Mutating a nanobody against a HEPN domain protein

A glutamate projects from a helix of the target, a HEPN domain-containing protein from an unclassified Caballeronia, and meets arginine, serine and phenylalanine side chains of the starting nanobody. Beside it lie small hydrophobic residues, bordered by polar and basic ones. All structures and binding changes here are computed rather than measured, and reflect how a structure prediction model rates each variant's interface.

Target sequence: MSSTAQEWVECAAALMRHATTEPQYRTVCSRAYYGAFHAANEFHRRLPAPGTVGRASGRHDQLIQQLCNPMIRPNDAKHALSKAIGLDLITLRNARVRADYHPSENVNHDVAEQSTQLAAKVIRKTT

Starting nanobody: DVQLQASGGGSVQAGGSLRLSCVASQNISEFFSAGWYRQVPGSQRERVALILLKVIFYAGSVEGRFTISRDNAKNSIYLQMNNLKPEDSAVYYCRARDYDEYWGQGTQVTVSS

The predicted pose of the binder on its target:
């Protein structure tokens, strides 16, 4: 991997610092999600067993399902943490989907700022 | 261009404390990322502590013992290191980022058993 999850979120933060247009906010959301996804994927890979995929297809949906459905002991601290990361990824993915695929929906400064902040929290949870 | 000056390293016995300081040549209030990394000869630098936006991170090996902070009025980033262990011995580098990445020159920390 040519960039770390931290570097992706730092790139999103750099774009956010001077963003004033909706296309810039949309770009921020996309980059924040990508950084969080990579961090979450690394966290999941370190678990003793993978979570269940269910009917999810595609790399992103499979990871989210696996994080939300961990196959580790329920009293393991990482069990609740995996679910929390999965929920954060859902929020970030929804913002990214709006940003990338729904040009008629509004993506404003607050959405982009919330996405970068949440991505940083995902990195912390996965560290 | 921003210059970072790291200081506060030294030799201590295990269990001791040190406080590292990193002073920036310019206002650091706009940096969204500020942190401390360490390197032992022959190894890659490892992240020790980071403030990214408002989120604080620590390496697992230092959590509970090290505290990162920043003081924008003094253009400074700090690392308080308590209960030091011999494995904490390394050169410590501060790093800050806005659009560009800036590194300090490093300060040596040596912990004897």
């Amino acid at each position: 991997m040519s960039s770390t999850a931290q570097e992706w979120v730092e790139c999103a933060a750099a774009l956010m610092r001077h963003a004033t247009t909706e296309p810039q906010y949309r770009t921020v959301c996309s980059r924040a999600y990508y950084g969080a996804f990579h961090a979450a994927n690394e966290f999941h890979r370190r678990l003793p067993a993978p979570g269940t995929v269910g009917r999810a297809s595609g790399r992103h949906d499979q990871l989210i399902q696996q994080l939300c459905n961990p196959m580790i002991r329920p009293n393991d601290a990482k069990h609740a943490l995996s679910k929390a990361i999965g929920l954060d990824l859902i929020t970030l993915r929804n913002a990214r989907v709006r940003a990338d695929y729904h040009p008629s929906e509004n993506v404003n400064h607050d959405v982009a700022e919330q996405s970068t902040q949440l991505a940083a929290k995902v990195i912390r949870k996965t560290t | 261009d921003v210059q970072l000056q790291a200081s506060g390293g030294g030799s201590v016995q295990a269990g001791g404390s040190l406080r590292l300081s990193c002073v920036a040549s310019q206002n650091i209030s706009e940096f969204f990322s500020a942190g401390w990394y360490r390197q032992v000869p022959g190894s890659q630098r490892e992240r020790v502590a980071l403030i990214l936006l408002k989120v604080i991170f620590y390496a697992g090996s230092v959590e509970g013992r090290f505290t990162i902070s920043r003081d924008n009025a003094k253009n400074s980033i700090y690392l308080q290191m308590n209960n030091l262990k011999p494995e904490d011995s390394a050169v410590y580098y501060c790093r800050a980022r806005d659009y560009d990445e800036y590194w300090g020159q490093g300060t040596q920390v040596t912990v004897s058993s």

Residues are numbered sequentially along each chain, not by an antibody scheme. Each mutant is made from the running best and compared with it.

The first mutant changes binder Leu52 to Gly in CDR2, where the leucine rests against target Val9 and Ala120. The predicted effect is strongly negative. No reliable pose emerges, but a likely cause is that glycine leaves this hydrophobic patch uncovered and loosens the loop.

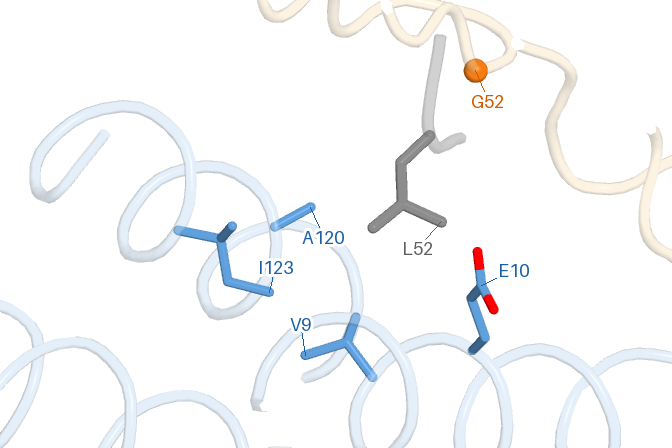
Leu52 to Gly, laid onto the earlier pose, with the old side chain gray, the new residue orange and target Val9, Glu10, Ala120 and Ile123 blue. Throughout, dashed lines are the polar contacts of just the one model drawn; some don't hold up in repeat predictions, and the text doesn't count them.

In CDR1, binder Glu30 to Trp replaces a residue that meets target Arg17 through packing, a salt bridge and a backbone hydrogen bond. The mutation is predicted to be neutral. Tryptophan keeps everything except the salt bridge, suggesting that the charge is dispensable.

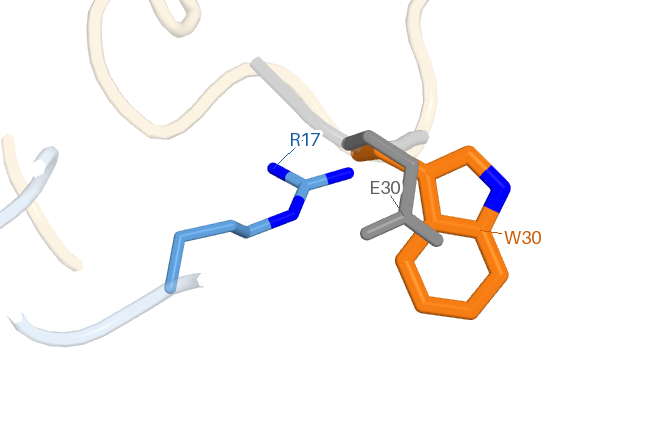
Glu30 to Trp beside target Arg17.

Binder Phe57 to Ile alters a CDR2 residue lying against target Ile123 and Arg124. This brings a predicted gain and becomes the running best. Isoleucine retains those partners and also reaches target Thr127, so its branched shape may fit the end of the helix better than a flat ring.

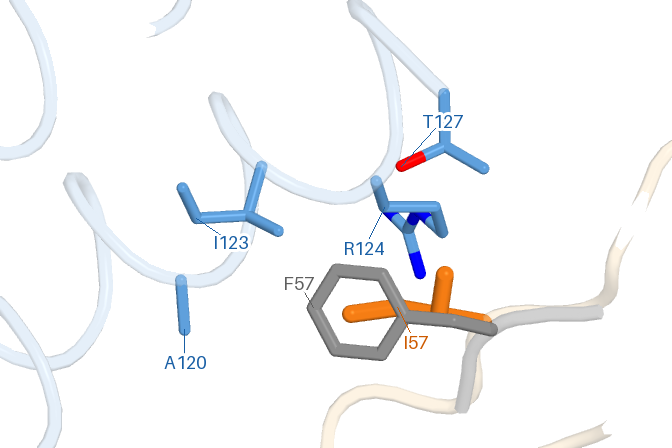
Phe57 to Ile with target Ile123, Arg124 and Thr127.

The next mutant pairs binder Glu30 to Gln with Tyr58 to Asn in CDR2. In the running best, Glu30 has packing and a backbone hydrogen bond with target Arg17, while Tyr58 only grazes target Thr127. The pair is predicted to be beneficial, and both mutations are carried forward. Gln30 keeps just the backbone bond and Asn58 remains peripheral, so the contacts neither explain the gain nor assign it to either mutation.

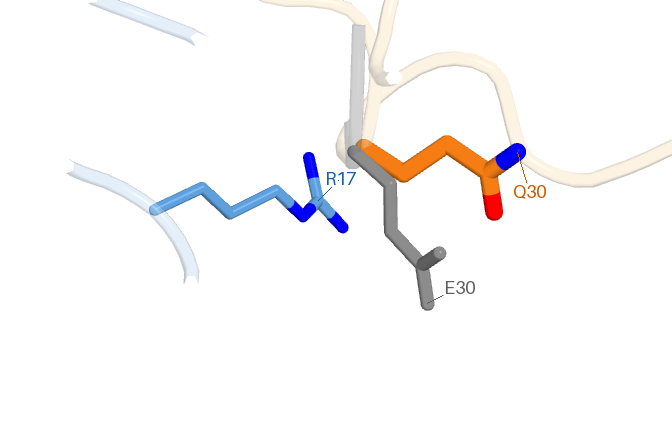
Glu30 to Gln beside target Arg17.

Binder Leu53 to Val in CDR2 comes with Arg95 to Tyr in CDR3. The leucine touches target Ala13, Thr116 and Ala120 and has a backbone hydrogen bond to Gln117; the arginine forms a salt bridge with target Glu10. Predicted binding is about the same, and neither mutation is kept. Val53 lies against Thr116 and Gln117, Tyr95 packs and hydrogen-bonds with Glu10, and binder Asp98 gains a salt bridge to target Arg17. The new contacts may offset those lost.

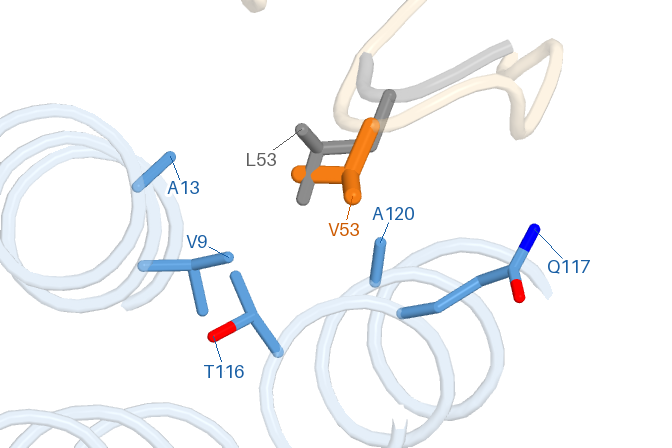
Leu53 to Val with target Ala13, Thr116, Gln117 and Ala120.

Binder Phe32 to Tyr in CDR1 is combined with Leu52 to Asp. The phenylalanine covers target Glu10, Ala13 and Ala14, and the leucine covers Val9 and Ala120. A large predicted loss follows, with no dependable pose. Placing a carboxylate on a hydrophobic patch near Glu10 is plausibly costly, although the tyrosine may contribute.

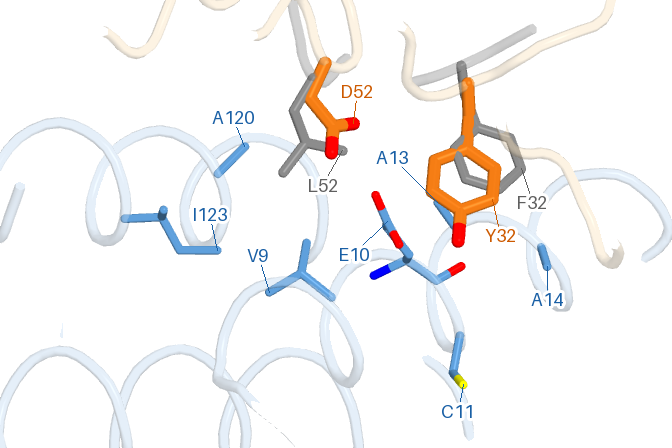
Phe32 to Tyr and Leu52 to Asp, laid onto the earlier pose, with target Val9, Glu10, Ala13, Ala14 and Ala120.

In CDR3, binder Arg97 to Phe replaces a side chain that lies along target Glu10 and forms a salt bridge with it. This mutant is a far poorer predicted binder. The ring still touches Glu10, but the salt bridge disappears, as does the contact between binder Phe32 and that glutamate. Packing alone apparently cannot replace the charge pairing.

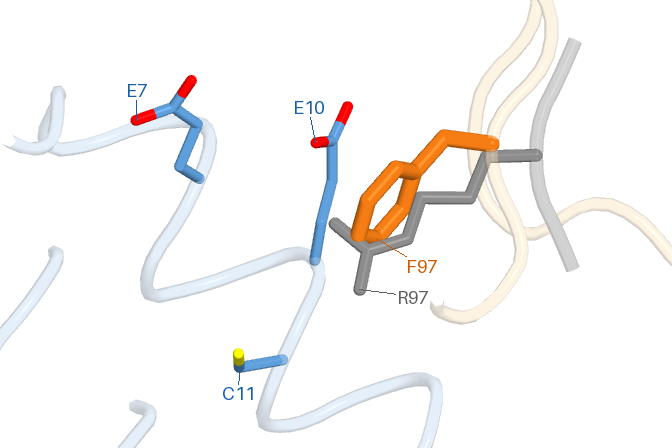
Arg97 to Phe with target Glu7, Glu10 and Cys11.

Binder Gln30 to Arg changes a residue whose contact with target Arg17 is a backbone hydrogen bond. The prediction hardly moves. The bond persists even with like charges nearby, probably because it does not depend on the binder's side chain.

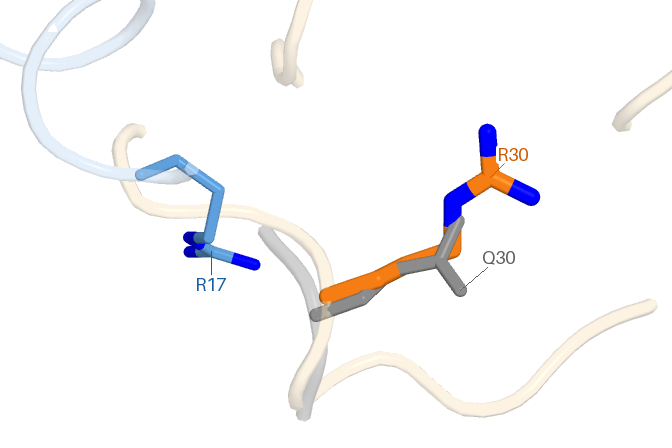
Gln30 to Arg beside target Arg17.

Binder Gln30 to Ser puts a small polar residue at the same backbone contact. This too is predicted to be neutral. Serine adds a further hydrogen bond to target Arg17, which may be worth little where water can compete, and glutamine stays.

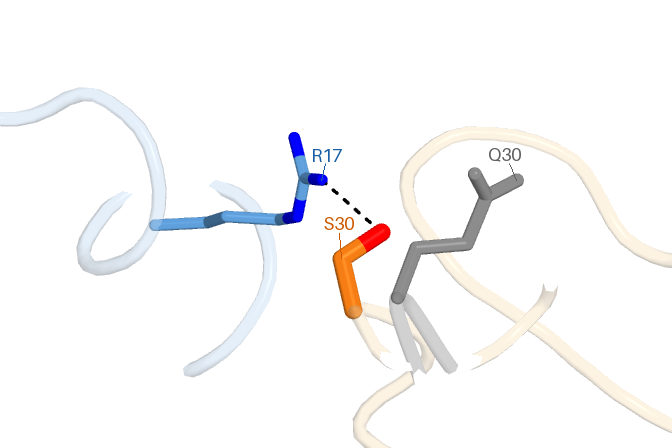
Gln30 to Ser beside target Arg17.

Binder Phe31 to Glu alters a CDR1 residue that only brushes target Arg17. The predicted loss is large. The nanobody adopts a different pose, in which Glu31 forms salt bridges with target Lys121 and Arg124 and a backbone hydrogen bond with Gln117. The phenylalanine may support the loop's shape, or the new charge may draw the loop toward a poorer arrangement.

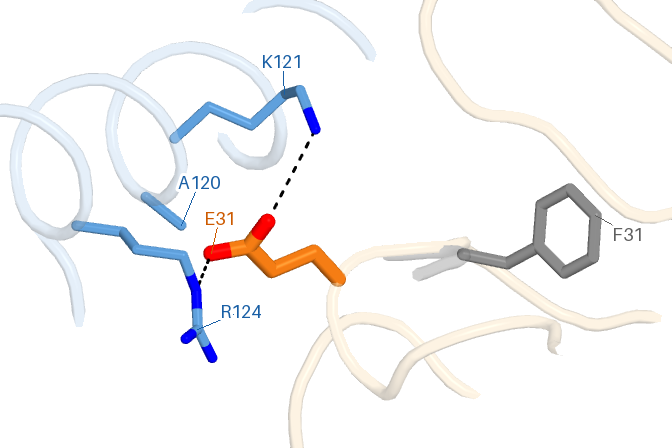
Phe31 to Glu, with the old binder laid onto the new pose, near target Ala120, Lys121 and Arg124.

Binder Gln30 to Tyr and Ser33 to Asn are made together in CDR1. Gln30 has its backbone bond to target Arg17, while Ser33 nestles against target Glu10 and hydrogen-bonds to it. The combination is predicted to be strongly deleterious. Tyr30 touches Arg17 without the backbone bond, and Asn33 bonds to Glu10 without the close packing. Either loss could be responsible.

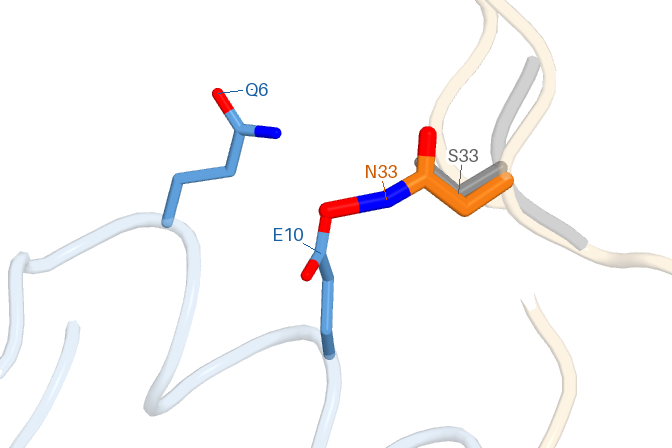
Ser33 to Asn with target Gln6 and Glu10.

Binder Gln30 to Lys, again at the Arg17 contact, is joined by Ala34 to Val, at a CDR1 position with no consistent target contact. The predicted effect is negligible, and neither is retained. Lys30 preserves the backbone bond and Val34 finds no steady partner, which probably explains the indifference.

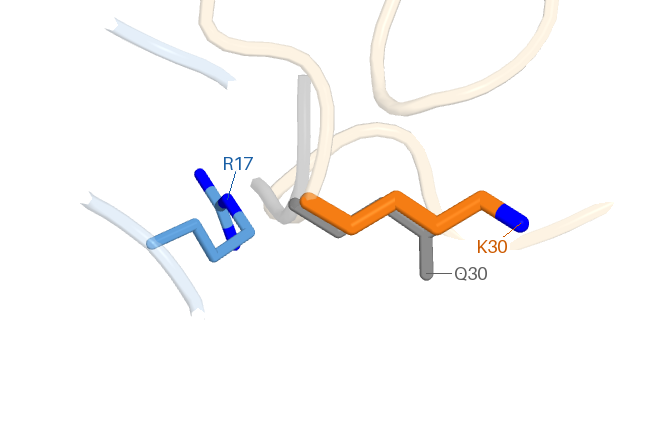
Gln30 to Lys beside target Arg17.

Binder Leu52 to Trp enlarges the side chain over target Val9 and Ala120. The result is a much poorer predicted binder. Tryptophan additionally reaches target Gln6, Glu10 and Ile123, but the pose shifts and binder Ser33 loses its hold on Glu10. The ring seems too bulky to fit without displacing its neighbors.

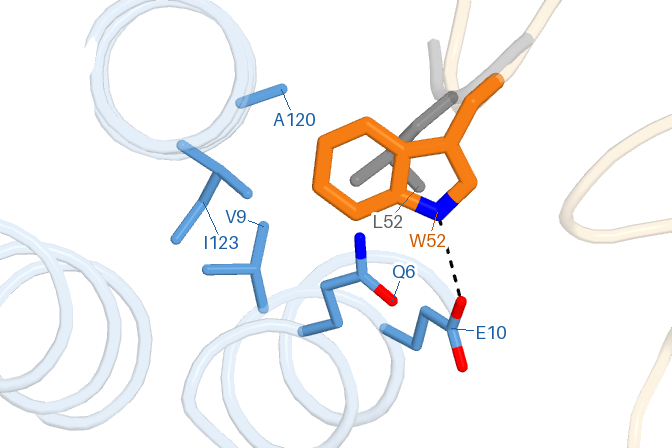
Leu52 to Trp with target Gln6, Val9, Glu10, Ala120 and Ile123.

Binder Phe32 to Tyr and Ser33 to Asn now appear together. Both original residues contact target Glu10, and Phe32 also covers Ala13 and Ala14. The predicted effect is negative. Tyr32 settles against target Ala13, Met16 and Arg17, while Asn33 touches Glu10 without a hydrogen bond. A looser fit around Glu10 is a plausible cause, though neither mutation is tested alone.

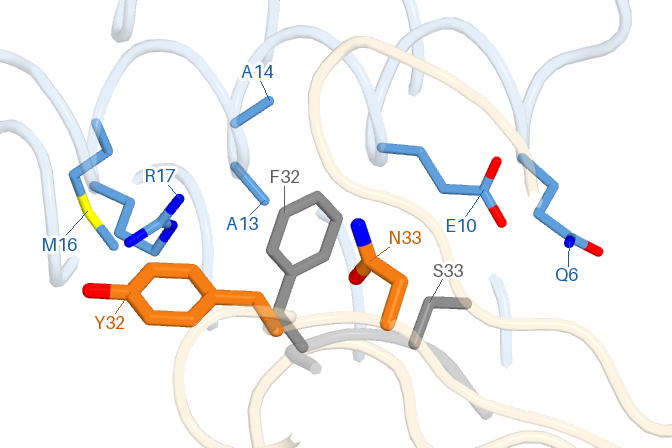
Phe32 to Tyr and Ser33 to Asn with target Glu10, Ala13, Ala14, Met16 and Arg17.

Binder Ile56 to Tyr in CDR2 accompanies Asp98 to Tyr in CDR3. The old residues merely skim target Arg124 and Ala14, respectively. There is a predicted loss. Tyr56 stays marginal and Tyr98 gains packing against target Arg17, so the contacts offer no clear explanation.

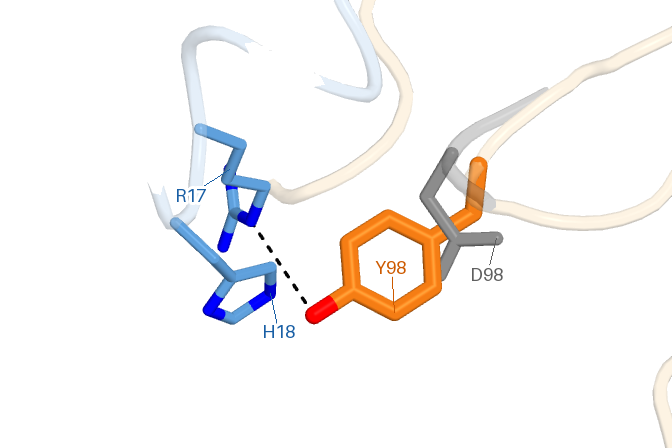
Asp98 to Tyr with target Arg17 and His18.

Binder Phe32 to Val shrinks the side chain over target Glu10, Ala13 and Ala14. The predicted effect is positive, and the mutation is kept. Valine sits against target Ala13 and Arg17, while binder Leu53 loses its backbone bond to target Gln117. A compact hydrophobic residue may let CDR1 settle more comfortably on the helix, though the contacts alone do not establish this.

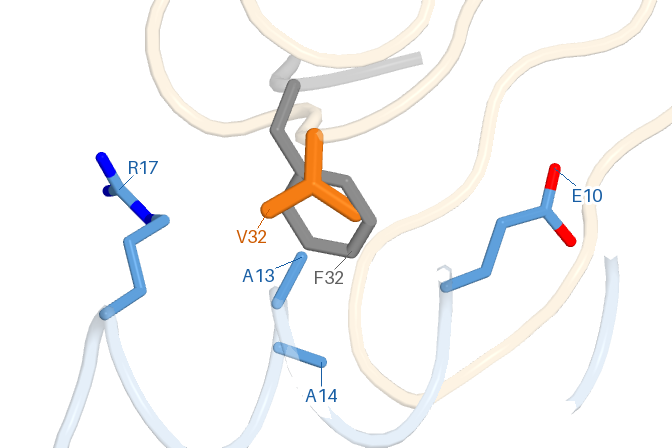
Phe32 to Val with target Glu10, Ala13, Ala14 and Arg17.

The overall best carries Glu30 to Gln, Phe32 to Val, Phe57 to Ile and Tyr58 to Asn. It is a far better predicted binder than the starting nanobody, with a confidently modelled interface.

Final nanobody: DVQLQASGGGSVQAGGSLRLSCVASQNISQFVSAGWYRQVPGSQRERVALILLKVIINAGSVEGRFTISRDNAKNSIYLQMNNLKPEDSAVYYCRARDYDEYWGQGTQVTVSS

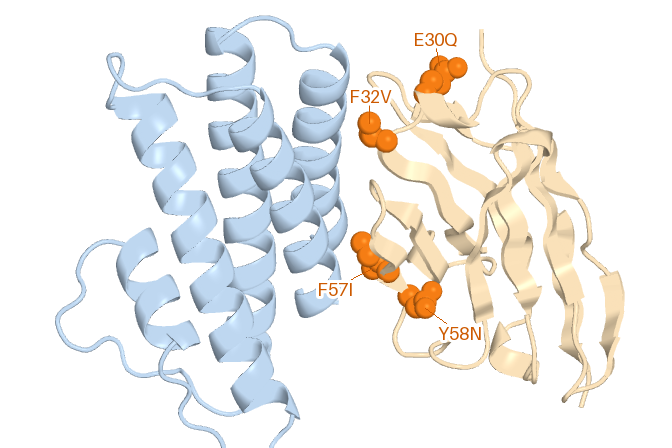
The final complex, with the target pale blue, the binder pale orange and side chains that differ from the start as orange spheres.

The predictions favor a binder that surrounds target Glu10 with a small hydrogen-bonding Ser33 and a positively charged Arg97. Binder Arg95 joins them, although tyrosine is tolerated there in a paired mutant. Along the target's hydrophobic surface, they favor moderately sized aliphatic side chains: Leu52 against Val9, Ala120 and Ile123, Val32 against Ala13, and Ile57 against Ile123, Arg124 and Thr127. Binder Leu53 and Val55 extend this packing. Framework Tyr37, Arg47 and Leu50 meet target Gln6, and binder Tyr99 meets Ala14 and His18, but these positions are untested.

Binder position 30 accepts varied side chains in the mutants that preserve its backbone bond to target Arg17. The predictions argue against glycine or tryptophan at binder position 52, and probably aspartate too, against glutamate in place of Phe31, and against the paired tyrosines at 56 and 98. They also disfavor trading the hydrogen bond and packing of Ser33, or the salt bridge of Arg97, for extra bulk around target Glu10.